The target is a bacterial DUF6471 domain-containing protein, possibly just one domain of it.

Target sequence: MSDKLDKDFFNDIRYEIRSYMVARGQTYQSVANLLNKRFGLNTTAQSINNKLSRGSLRYSDAKLIAEVLDYKIKWE

Starting nanobody, numbered sequentially along the chain: QVQLVESGGGSVQAGGSLRLSCAASGNVSSLIGMGWFRQGPGKEREGVASISLKAGITYYTDSVKGRFTISQDNAKNTIYLQMNSLKPEDTAMYFCAGGSLLLRPDNTLVLTIYWGRGTQVTVSS

Co-folded model of the target and the binder:
């Protein structure tokens, strides 16, 4: 069970997300399209790329990307 | 399983410096990030600084920016916290934390946070 840890402060999954996109054959554009379609968002490939390169991707963003890549996230 | 052992705590006068170390052992290949948290008397545990082990990107809470520096030695599976210009409000138990990420065959990304036992830092005015 996850505790009171601020997941955005210690959000290391964001730096692994590129490798997970490659593993699923997805690009920033296809992930943006999936996010917009599945969750009603208005994001872009450029926004995703900028957040990853600047280290500003939030845990909530990374979780949604993992979901459209068909990964399940579990805290143990 | 990952074990984290902190060292370097102690007592120092305001304006002084201390350097904390946290050595990781066990299944360290699963670690993707490490960091420092602190808990002062009567306060909740708060994040201080963290580092992404692959990318080397660092984060700091606002109250320590410019005074504290987190760094890593990947060959030793160790991170450091250089604490300069210490203030009495920095007095706290400092805990090392490590974030582990494992991908299971069923496509579950398992996130685990490991904690050290803490090292006391006391800053007297």
């Amino acid at each position: 069970m996850s505790d009171k840890l601020d997941k955005d402060f210690f959000n290391d999954i964001r730096y692994e997300i590129r490798s997970y996109m490659v593993a699923r054959g997805q690009t920033y554009q296809s992930v943006a399209n999936l996010l917009n379609k599945r969750f009603g968002l208005n994001t872009t490939a450029q926004s995703i790329n900028n957040k990853l390169s600047r280290g500003s991707l939030r845990y909530s963003d990374a979780k949604l990307i993992a979901e459209v890549l068909d990964y399940k996230i579990k805290w143990e | 399983q990952v074990q984290l052992v902190e060292s370097g705590g102690g007592s120092v006068q305001a304006g002084g410096s201390l350097r904390l170390s946290c050595a990781a052992s066990g299944n360290v290949s699963s670690l993707i990030g490490m960091g420092w948290f602190r808990q002062g008397p009567g306060k909740e545990r708060e994040g201080v600084a963290s580092i992404s082990l692959k990318a080397g990107i660092t984060y700091y809470t606002d109250s320590v920016k410019g005074r504290f520096t987190i760094s890593q030695d990947n060959a030793k599976n160790t991170i450091y916290l250089q604490m300069n210009s210490l203030k009495p409000e920095d007095t706290a138990m400092y805990f090392c934390a490590g974030g582990s990420l494992l991908l299971r065959p069923d496509n579950t990304l398992v996130l685990t946070i490991y904690w050290g036992r803490g090292t006391q830092v006391t800053v007297s005015s």

Every structure and binding outcome here comes from prediction rather than measurement.

## Round 1: position 32

The change is isoleucine 32 to tyrosine in the binder's CDR1, where the isoleucine rests against the target's Asp12 and Glu16. Predicted binding is neither helped nor hurt, so the starting sequence remains the working design. The tyrosine also reaches target Ile13, but binder Gly33 loses its backbone hydrogen bond to Asp12, and the two effects may cancel.

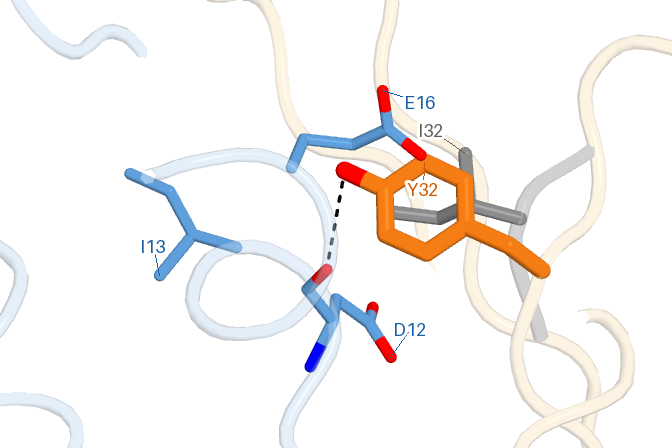
Isoleucine 32 to tyrosine beside target Asp12, Ile13 and Glu16, with the old side chain gray, the new one orange and target residues blue. These views use one predicted model apiece and draw its polar contacts as dashes; the description keeps to bonds found in a majority of the models.

## Round 2: position 52

In CDR2, serine 52 to tyrosine replaces a small residue touching target Tyr15. Predicted binding improves, and this becomes the working design. The tyrosine keeps that contact, lies against target Glu16 and hydrogen-bonds to it, while binder Leu111 picks up target Ile73. A long ring with a polar tip seems suited to a helix face that mixes aromatic and acidic groups.

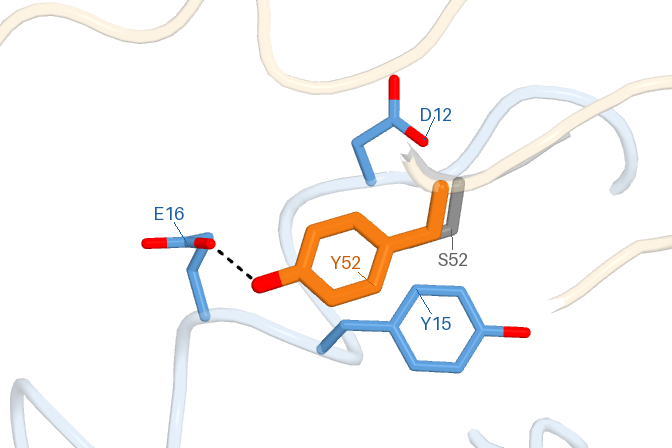
Serine 52 to tyrosine, with target Asp12, Tyr15 and Glu16.

## Round 3: position 59

Tyrosine 59 to isoleucine removes a CDR2 ring that sits against target Phe9. The variant is predicted to bind far more weakly than the working design and is dropped. No reliable complex emerges, but a short, branched side chain plausibly cannot replace the contact between rings.

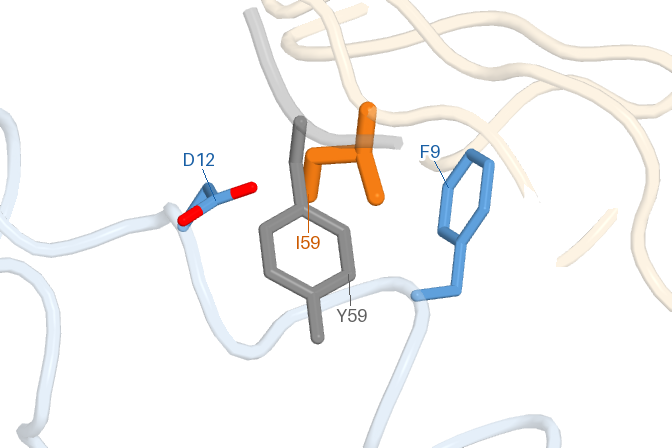
Tyrosine 59 to isoleucine, with target Phe9 and Asp12.

## Round 4: position 55

Alanine 55 to glycine trims a CDR2 residue with no consistent target contact. The change makes little difference to predicted binding, and the alanine stays. Glycine makes no steady contact either, and although binder Ser50 loses touch with target Phe10, position 55 appears peripheral.

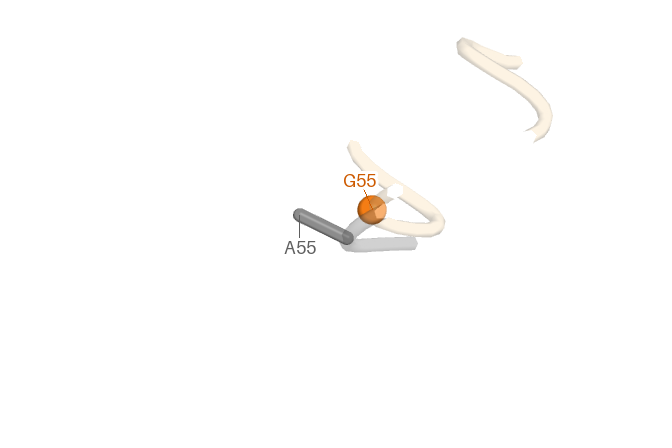
Alanine 55 to glycine, with no target residue near enough to draw.

## Round 5: position 101

Leucine 101 to glutamate puts a charge in CDR3, where the leucine lies against target Glu16 and Tyr20. Predicted binding falls sharply, so the leucine stays. The variant has no dependable pose. It likely suffers both from losing nonpolar cover for Tyr20 and from placing an acid beside Glu16.

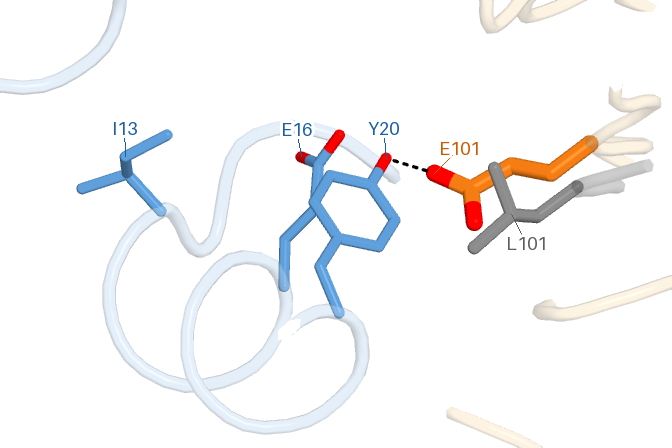
Leucine 101 to glutamate, with target Ile13, Glu16 and Tyr20.

## Round 6: position 50

Serine 50 to tryptophan enlarges a CDR2 residue touching target Phe10. This variant's predicted binding is much weaker, and it is set aside. The model cannot place it with confidence, possibly because the bulky ring takes space that the target's Phe9 and Phe10 need.

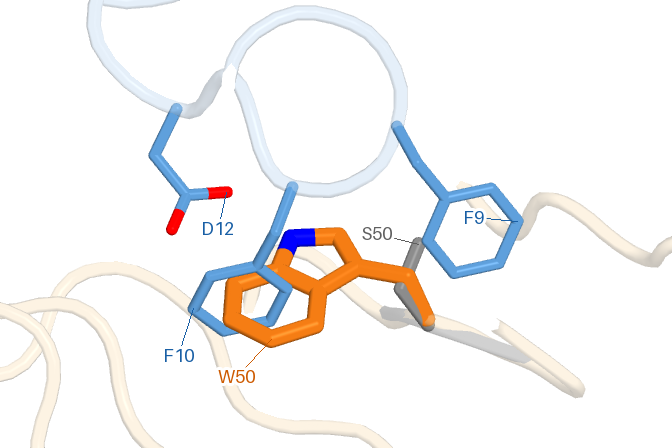
Serine 50 to tryptophan, overlaid on the earlier design's pose, with target Phe9, Phe10 and Asp12.

## Round 7: position 111

Leucine 111 to alanine shortens a CDR3 side chain that contacts target Ile13, Ile73 and Trp75, while its backbone hydrogen-bonds to that of Lys74 and Glu76. The change badly hurts predicted binding and is not kept. No trustworthy pose results. Alanine can still form backbone bonds, so the likely cost is the lost hydrophobic filling.

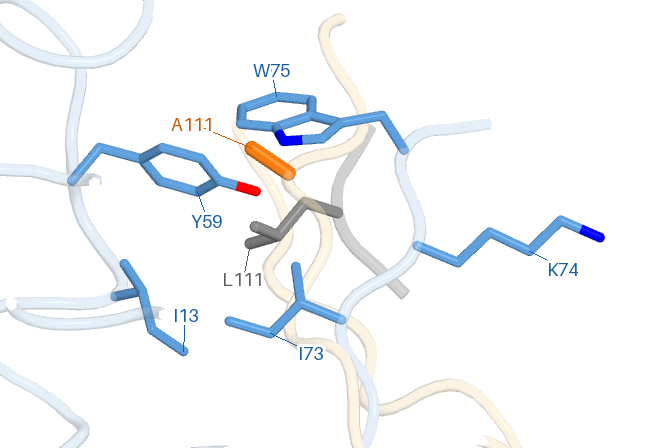
Leucine 111 to alanine, overlaid on the earlier design's pose, with target residues including Ile13, Ile73 and Trp75.

## Round 8: position 33

Glycine 33 to arginine adds a side chain in CDR1, where the backbone hydrogen-bonds to target Asp12. Predicted binding weakens greatly, and the glycine stays. The complex is too uncertain to interpret. Arginine could in principle pair with Asp12, but there may be no room for it this close to the target.

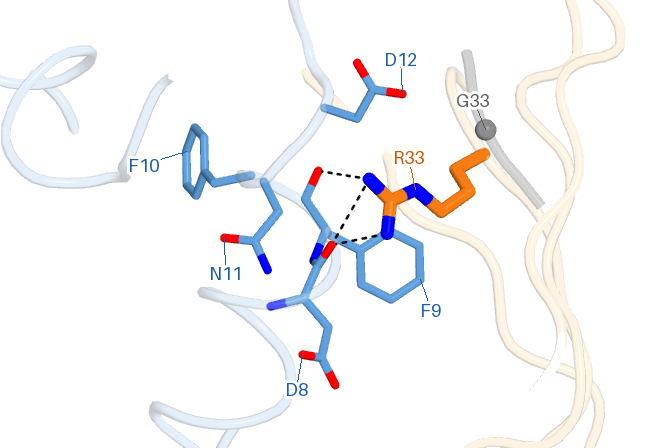
Glycine 33 to arginine, with the target stretch from Asp8 to Asp12.

## Round 9: position 99

Glycine 99 to leucine alters a CDR3 residue that only grazes target Phe10. The variant is predicted to bind far more strongly and becomes the working design, with Tyr52 carried along. The leucine meets target Phe10, Asp12 and Trp75, probably filling a gap between the aromatic rings. That appears to outweigh the contacts lost between binder Asn107 and target Tyr71, and between binder Leu111 and target Ile73.

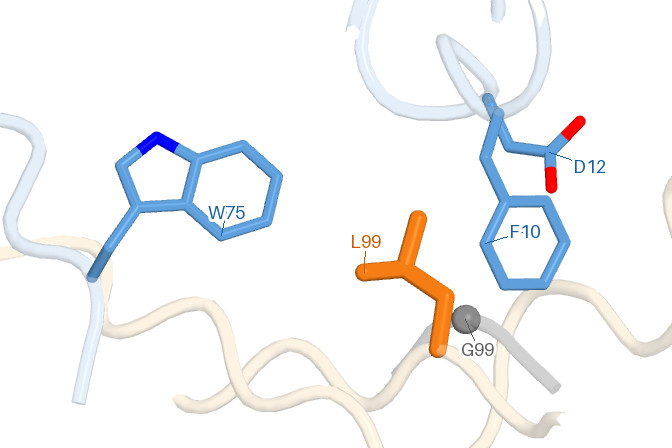
Glycine 99 to leucine, with target Phe10, Asp12 and Trp75.

## Round 10: position 52

Tyrosine 52 to arginine replaces the CDR2 ring that now touches target Asp12, Tyr15 and Glu16 and hydrogen-bonds to the last. This hurts predicted binding, so the tyrosine stays. Arginine keeps Asp12 and Tyr15 and forms a salt bridge with Asp12, but it gives up Glu16, and binder Leu101 loses target Tyr20. The new charge pair apparently does not repay those losses.

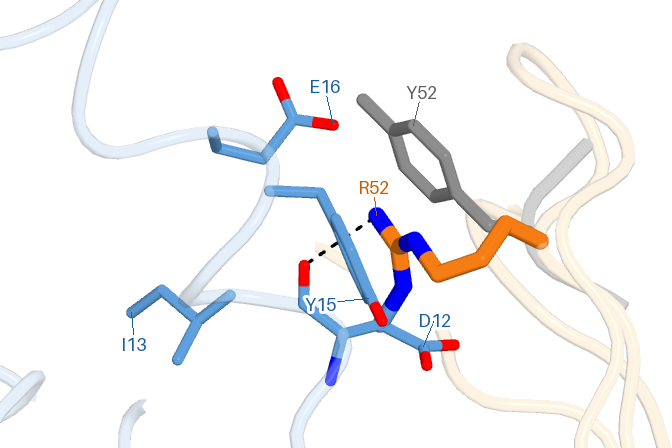
Tyrosine 52 to arginine, with target Asp12, Ile13, Tyr15 and Glu16.

## Round 11: position 99

Leucine 99 to lysine changes the CDR3 residue lodged among target Phe10, Asp12 and Trp75. Predicted binding drops steeply, and the leucine is retained. The variant finds no convincing pose. Even with Asp12 nearby, burying a charge between aromatic rings is probably costly, which suggests that the site needs nonpolar bulk.

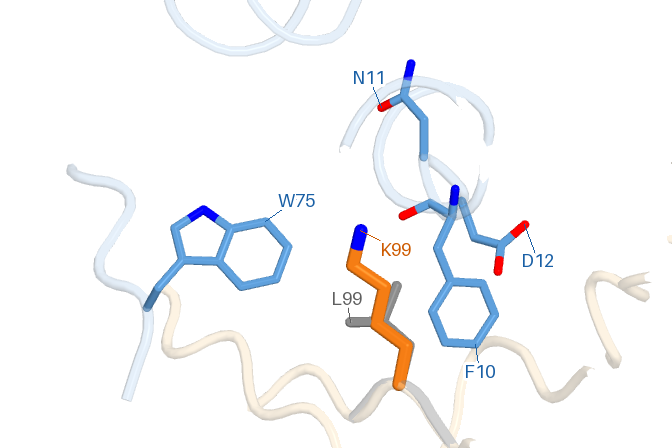
Leucine 99 to lysine, overlaid on the earlier design's pose, with target Phe10, Asn11, Asp12 and Trp75.

## Round 12: position 101

Leucine 101 to tyrosine puts a ring where CDR3 meets target Glu16 and Tyr20. The variant's predicted binding is far weaker, and it is discarded. The tyrosine touches Glu16 but not Tyr20. Contacts shift elsewhere too: binder Phe37 and Ile113 lose target Leu5, and binder Leu99 loses Asp12, though some new contacts form. Taken with the glutamate result, this suggests a site suited to a medium-sized aliphatic residue.

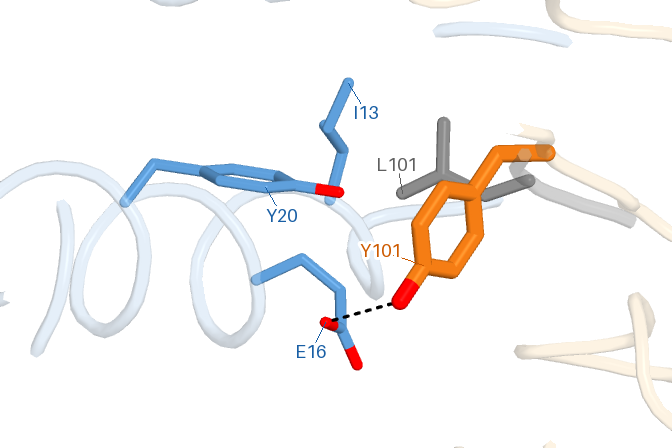
Leucine 101 to tyrosine, with target Ile13, Glu16 and Tyr20.

## Round 13: position 59

Tyrosine 59 to tryptophan enlarges the CDR2 ring against target Phe9. Predicted binding suffers, so the working design stands. Tryptophan still touches Phe9, and binder Ala97 gains target Phe10, but binder Phe37 and Ile113 lose target Leu5. An aromatic residue seems better tolerated here than isoleucine, though the larger ring may nudge the target's N-terminal segment out of place.

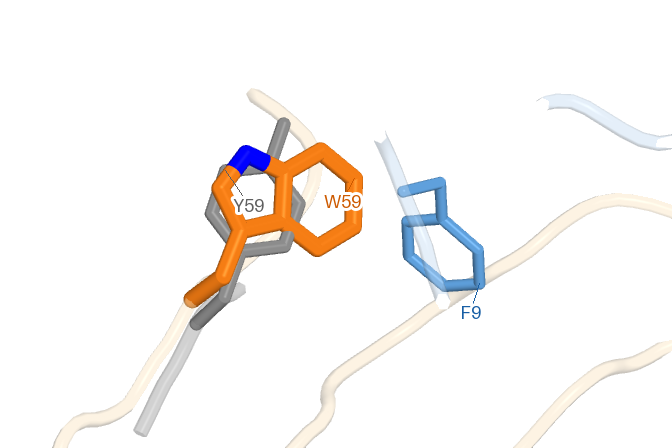
Tyrosine 59 to tryptophan, with target Phe9.

## Round 14: position 104

Arginine 104 to leucine removes a CDR3 charge that forms a salt bridge with target Glu76 but also lies near the positive Lys74. Predicted binding is about level, and the arginine stays. Leucine has no steady target contact, and the binder loses contacts with target Leu5 and Tyr20. The arginine's attraction and repulsion may roughly offset each other.

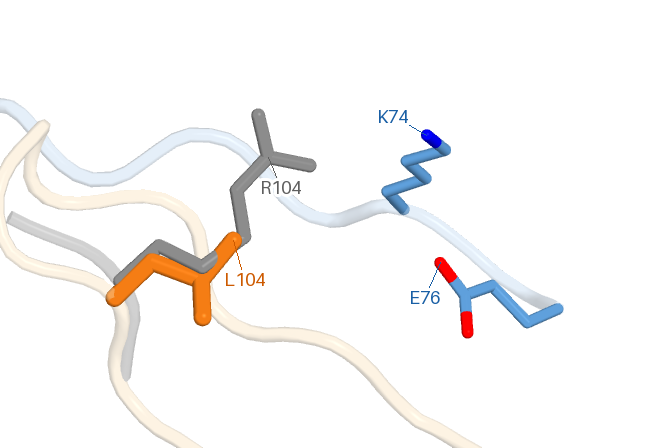
Arginine 104 to leucine, with target Lys74 and Glu76.

## Round 15: position 52

Tyrosine 52 to isoleucine swaps out the CDR2 ring spanning target Asp12, Tyr15 and Glu16. The variant is expected to bind much more weakly and is not adopted. Isoleucine keeps Asp12 and Tyr15 but neither touches nor hydrogen-bonds to Glu16, the likely cause. Gains elsewhere, including a hydrogen bond from binder Ser50 to the backbone of target Phe9, do not compensate.

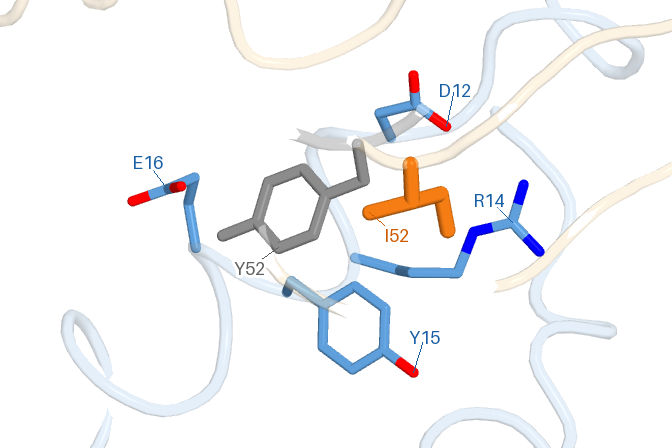
Tyrosine 52 to isoleucine, with target Asp12, Arg14, Tyr15 and Glu16.

## Round 16: position 111

Leucine 111 to arginine changes the CDR3 residue that rests on target Trp75 and pairs through its backbone with Lys74 and Glu76. Predicted binding is severely hurt, and the leucine remains. No reliable pose is found. Since alanine fares badly too, the position probably needs a side chain that is both sizeable and nonpolar.

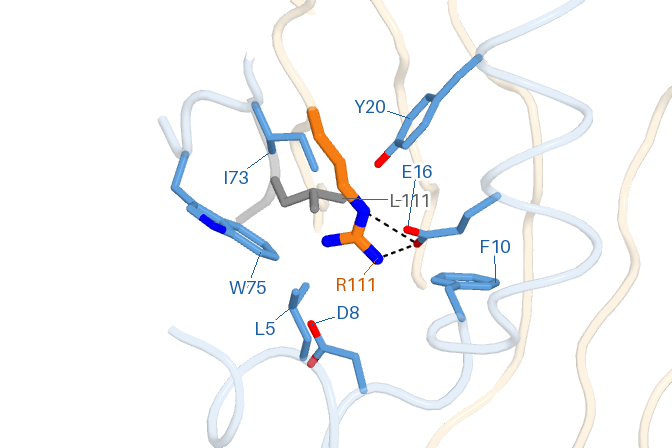
Leucine 111 to arginine, with target residues including Phe10, Tyr20, Ile73 and Trp75.

## Round 17: position 97

Alanine 97 to methionine lengthens a residue at the base of CDR3 that just brushes target Phe10. Predicted binding weakens, so the alanine stays. Methionine does settle against Phe10, and binder Gly33 regains its backbone hydrogen bond to target Asp12. These contacts do not explain the decline.

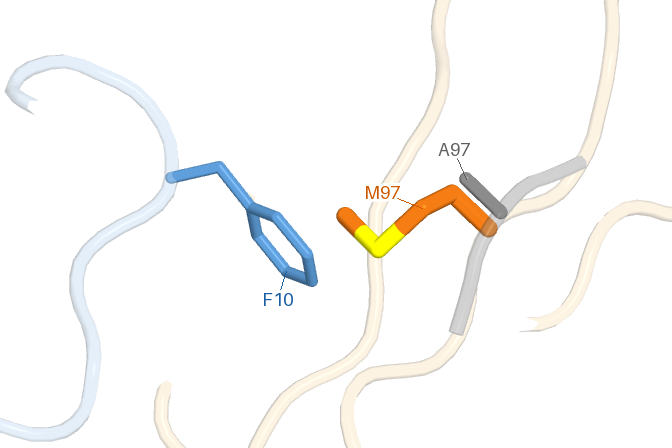
Alanine 97 to methionine, with target Phe10.

## Round 18: position 52

Tyrosine 52 to valine shrinks the CDR2 residue that covers target Asp12 and Tyr15 and bonds to Glu16. The variant is predicted to bind more weakly and is left behind. Valine holds Asp12 and Tyr15, and binder Ser50 gains a hydrogen bond to the backbone of target Phe9. Like serine, arginine and isoleucine, it misses Glu16, which is probably what sets tyrosine apart. The contacts leave unclear why valine costs less than isoleucine.

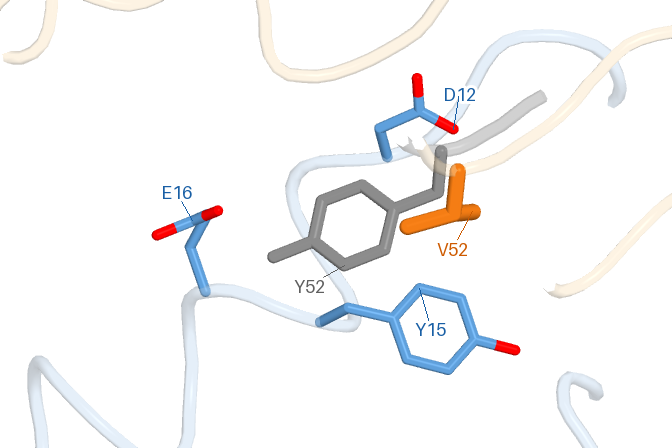
Tyrosine 52 to valine, with target Asp12, Tyr15 and Glu16.

## Round 19: position 109

Leucine 109 to phenylalanine enlarges a CDR3 side chain that contacts target Tyr20, Tyr71 and Ile73, with backbone hydrogen bonds to Lys72 and Lys74. The change greatly harms predicted binding and is not kept. Phenylalanine retains the backbone bonds and both tyrosines but loses Ile73. Binder Leu101 also loses target Tyr20, and binder Asn107 loses its hydrogen bond to target Arg24, despite new contacts nearby. The rigid ring probably fits poorly and displaces its neighbors.

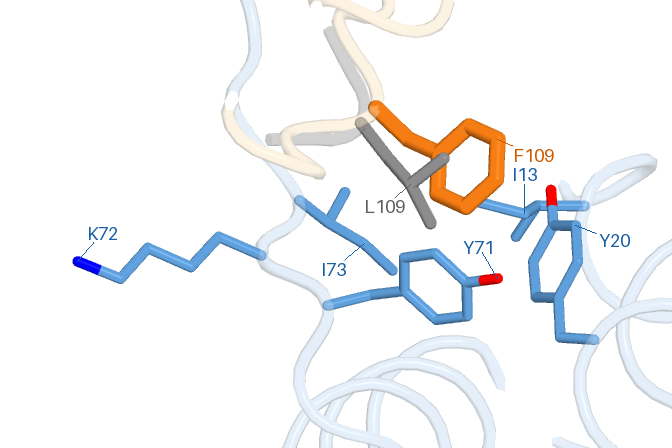
Leucine 109 to phenylalanine, with target Ile13, Tyr20, Tyr71, Lys72 and Ile73.

## What the predictions favor

The best design overall carries serine 52 to tyrosine and glycine 99 to leucine. It is predicted to bind far better than the starting nanobody, with moderate confidence in the modelled interface.

Final sequence: QVQLVESGGGSVQAGGSLRLSCAASGNVSSLIGMGWFRQGPGKEREGVASIYLKAGITYYTDSVKGRFTISQDNAKNTIYLQMNSLKPEDTAMYFCAGLSLLLRPDNTLVLTIYWGRGTQVTVSS

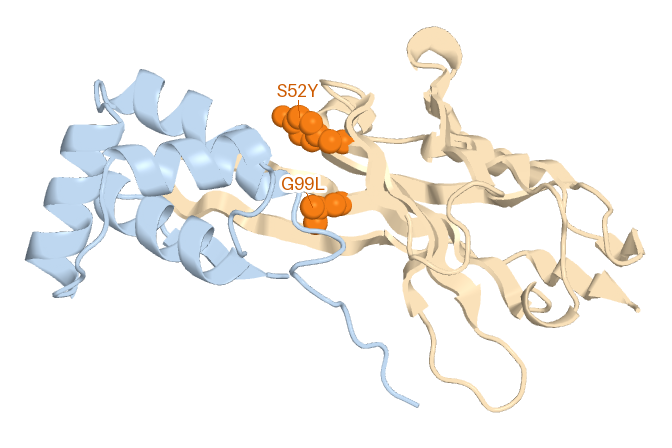
The final complex, with the target pale blue, the binder pale orange and the changed side chains, Tyr52 and Leu99, as orange spheres.

The predictions favor a CDR3 that pairs its backbone with the target's Lys72, Lys74 and Glu76 and presents medium-sized nonpolar side chains. Leucine is the best residue tried at binder position 99 against target Phe10 and Trp75, at 101 against Glu16 and Tyr20, at 109 against Tyr20, Tyr71 and Ile73, and at 111 against Trp75. In CDR2 they favor tyrosine at 52, reaching along the target helix to hydrogen-bond with Glu16, and tyrosine at 59 against target Phe9.

They also favor keeping binder positions 33, 50 and 97 small, while 32, 55 and 104 each tolerate the one substitution tried. The changes to avoid are charges at 99, 101 or 111, aromatic rings at 101 or 109, shrinking 111, and giving up the target's Glu16 at position 52, even for a salt bridge to Asp12.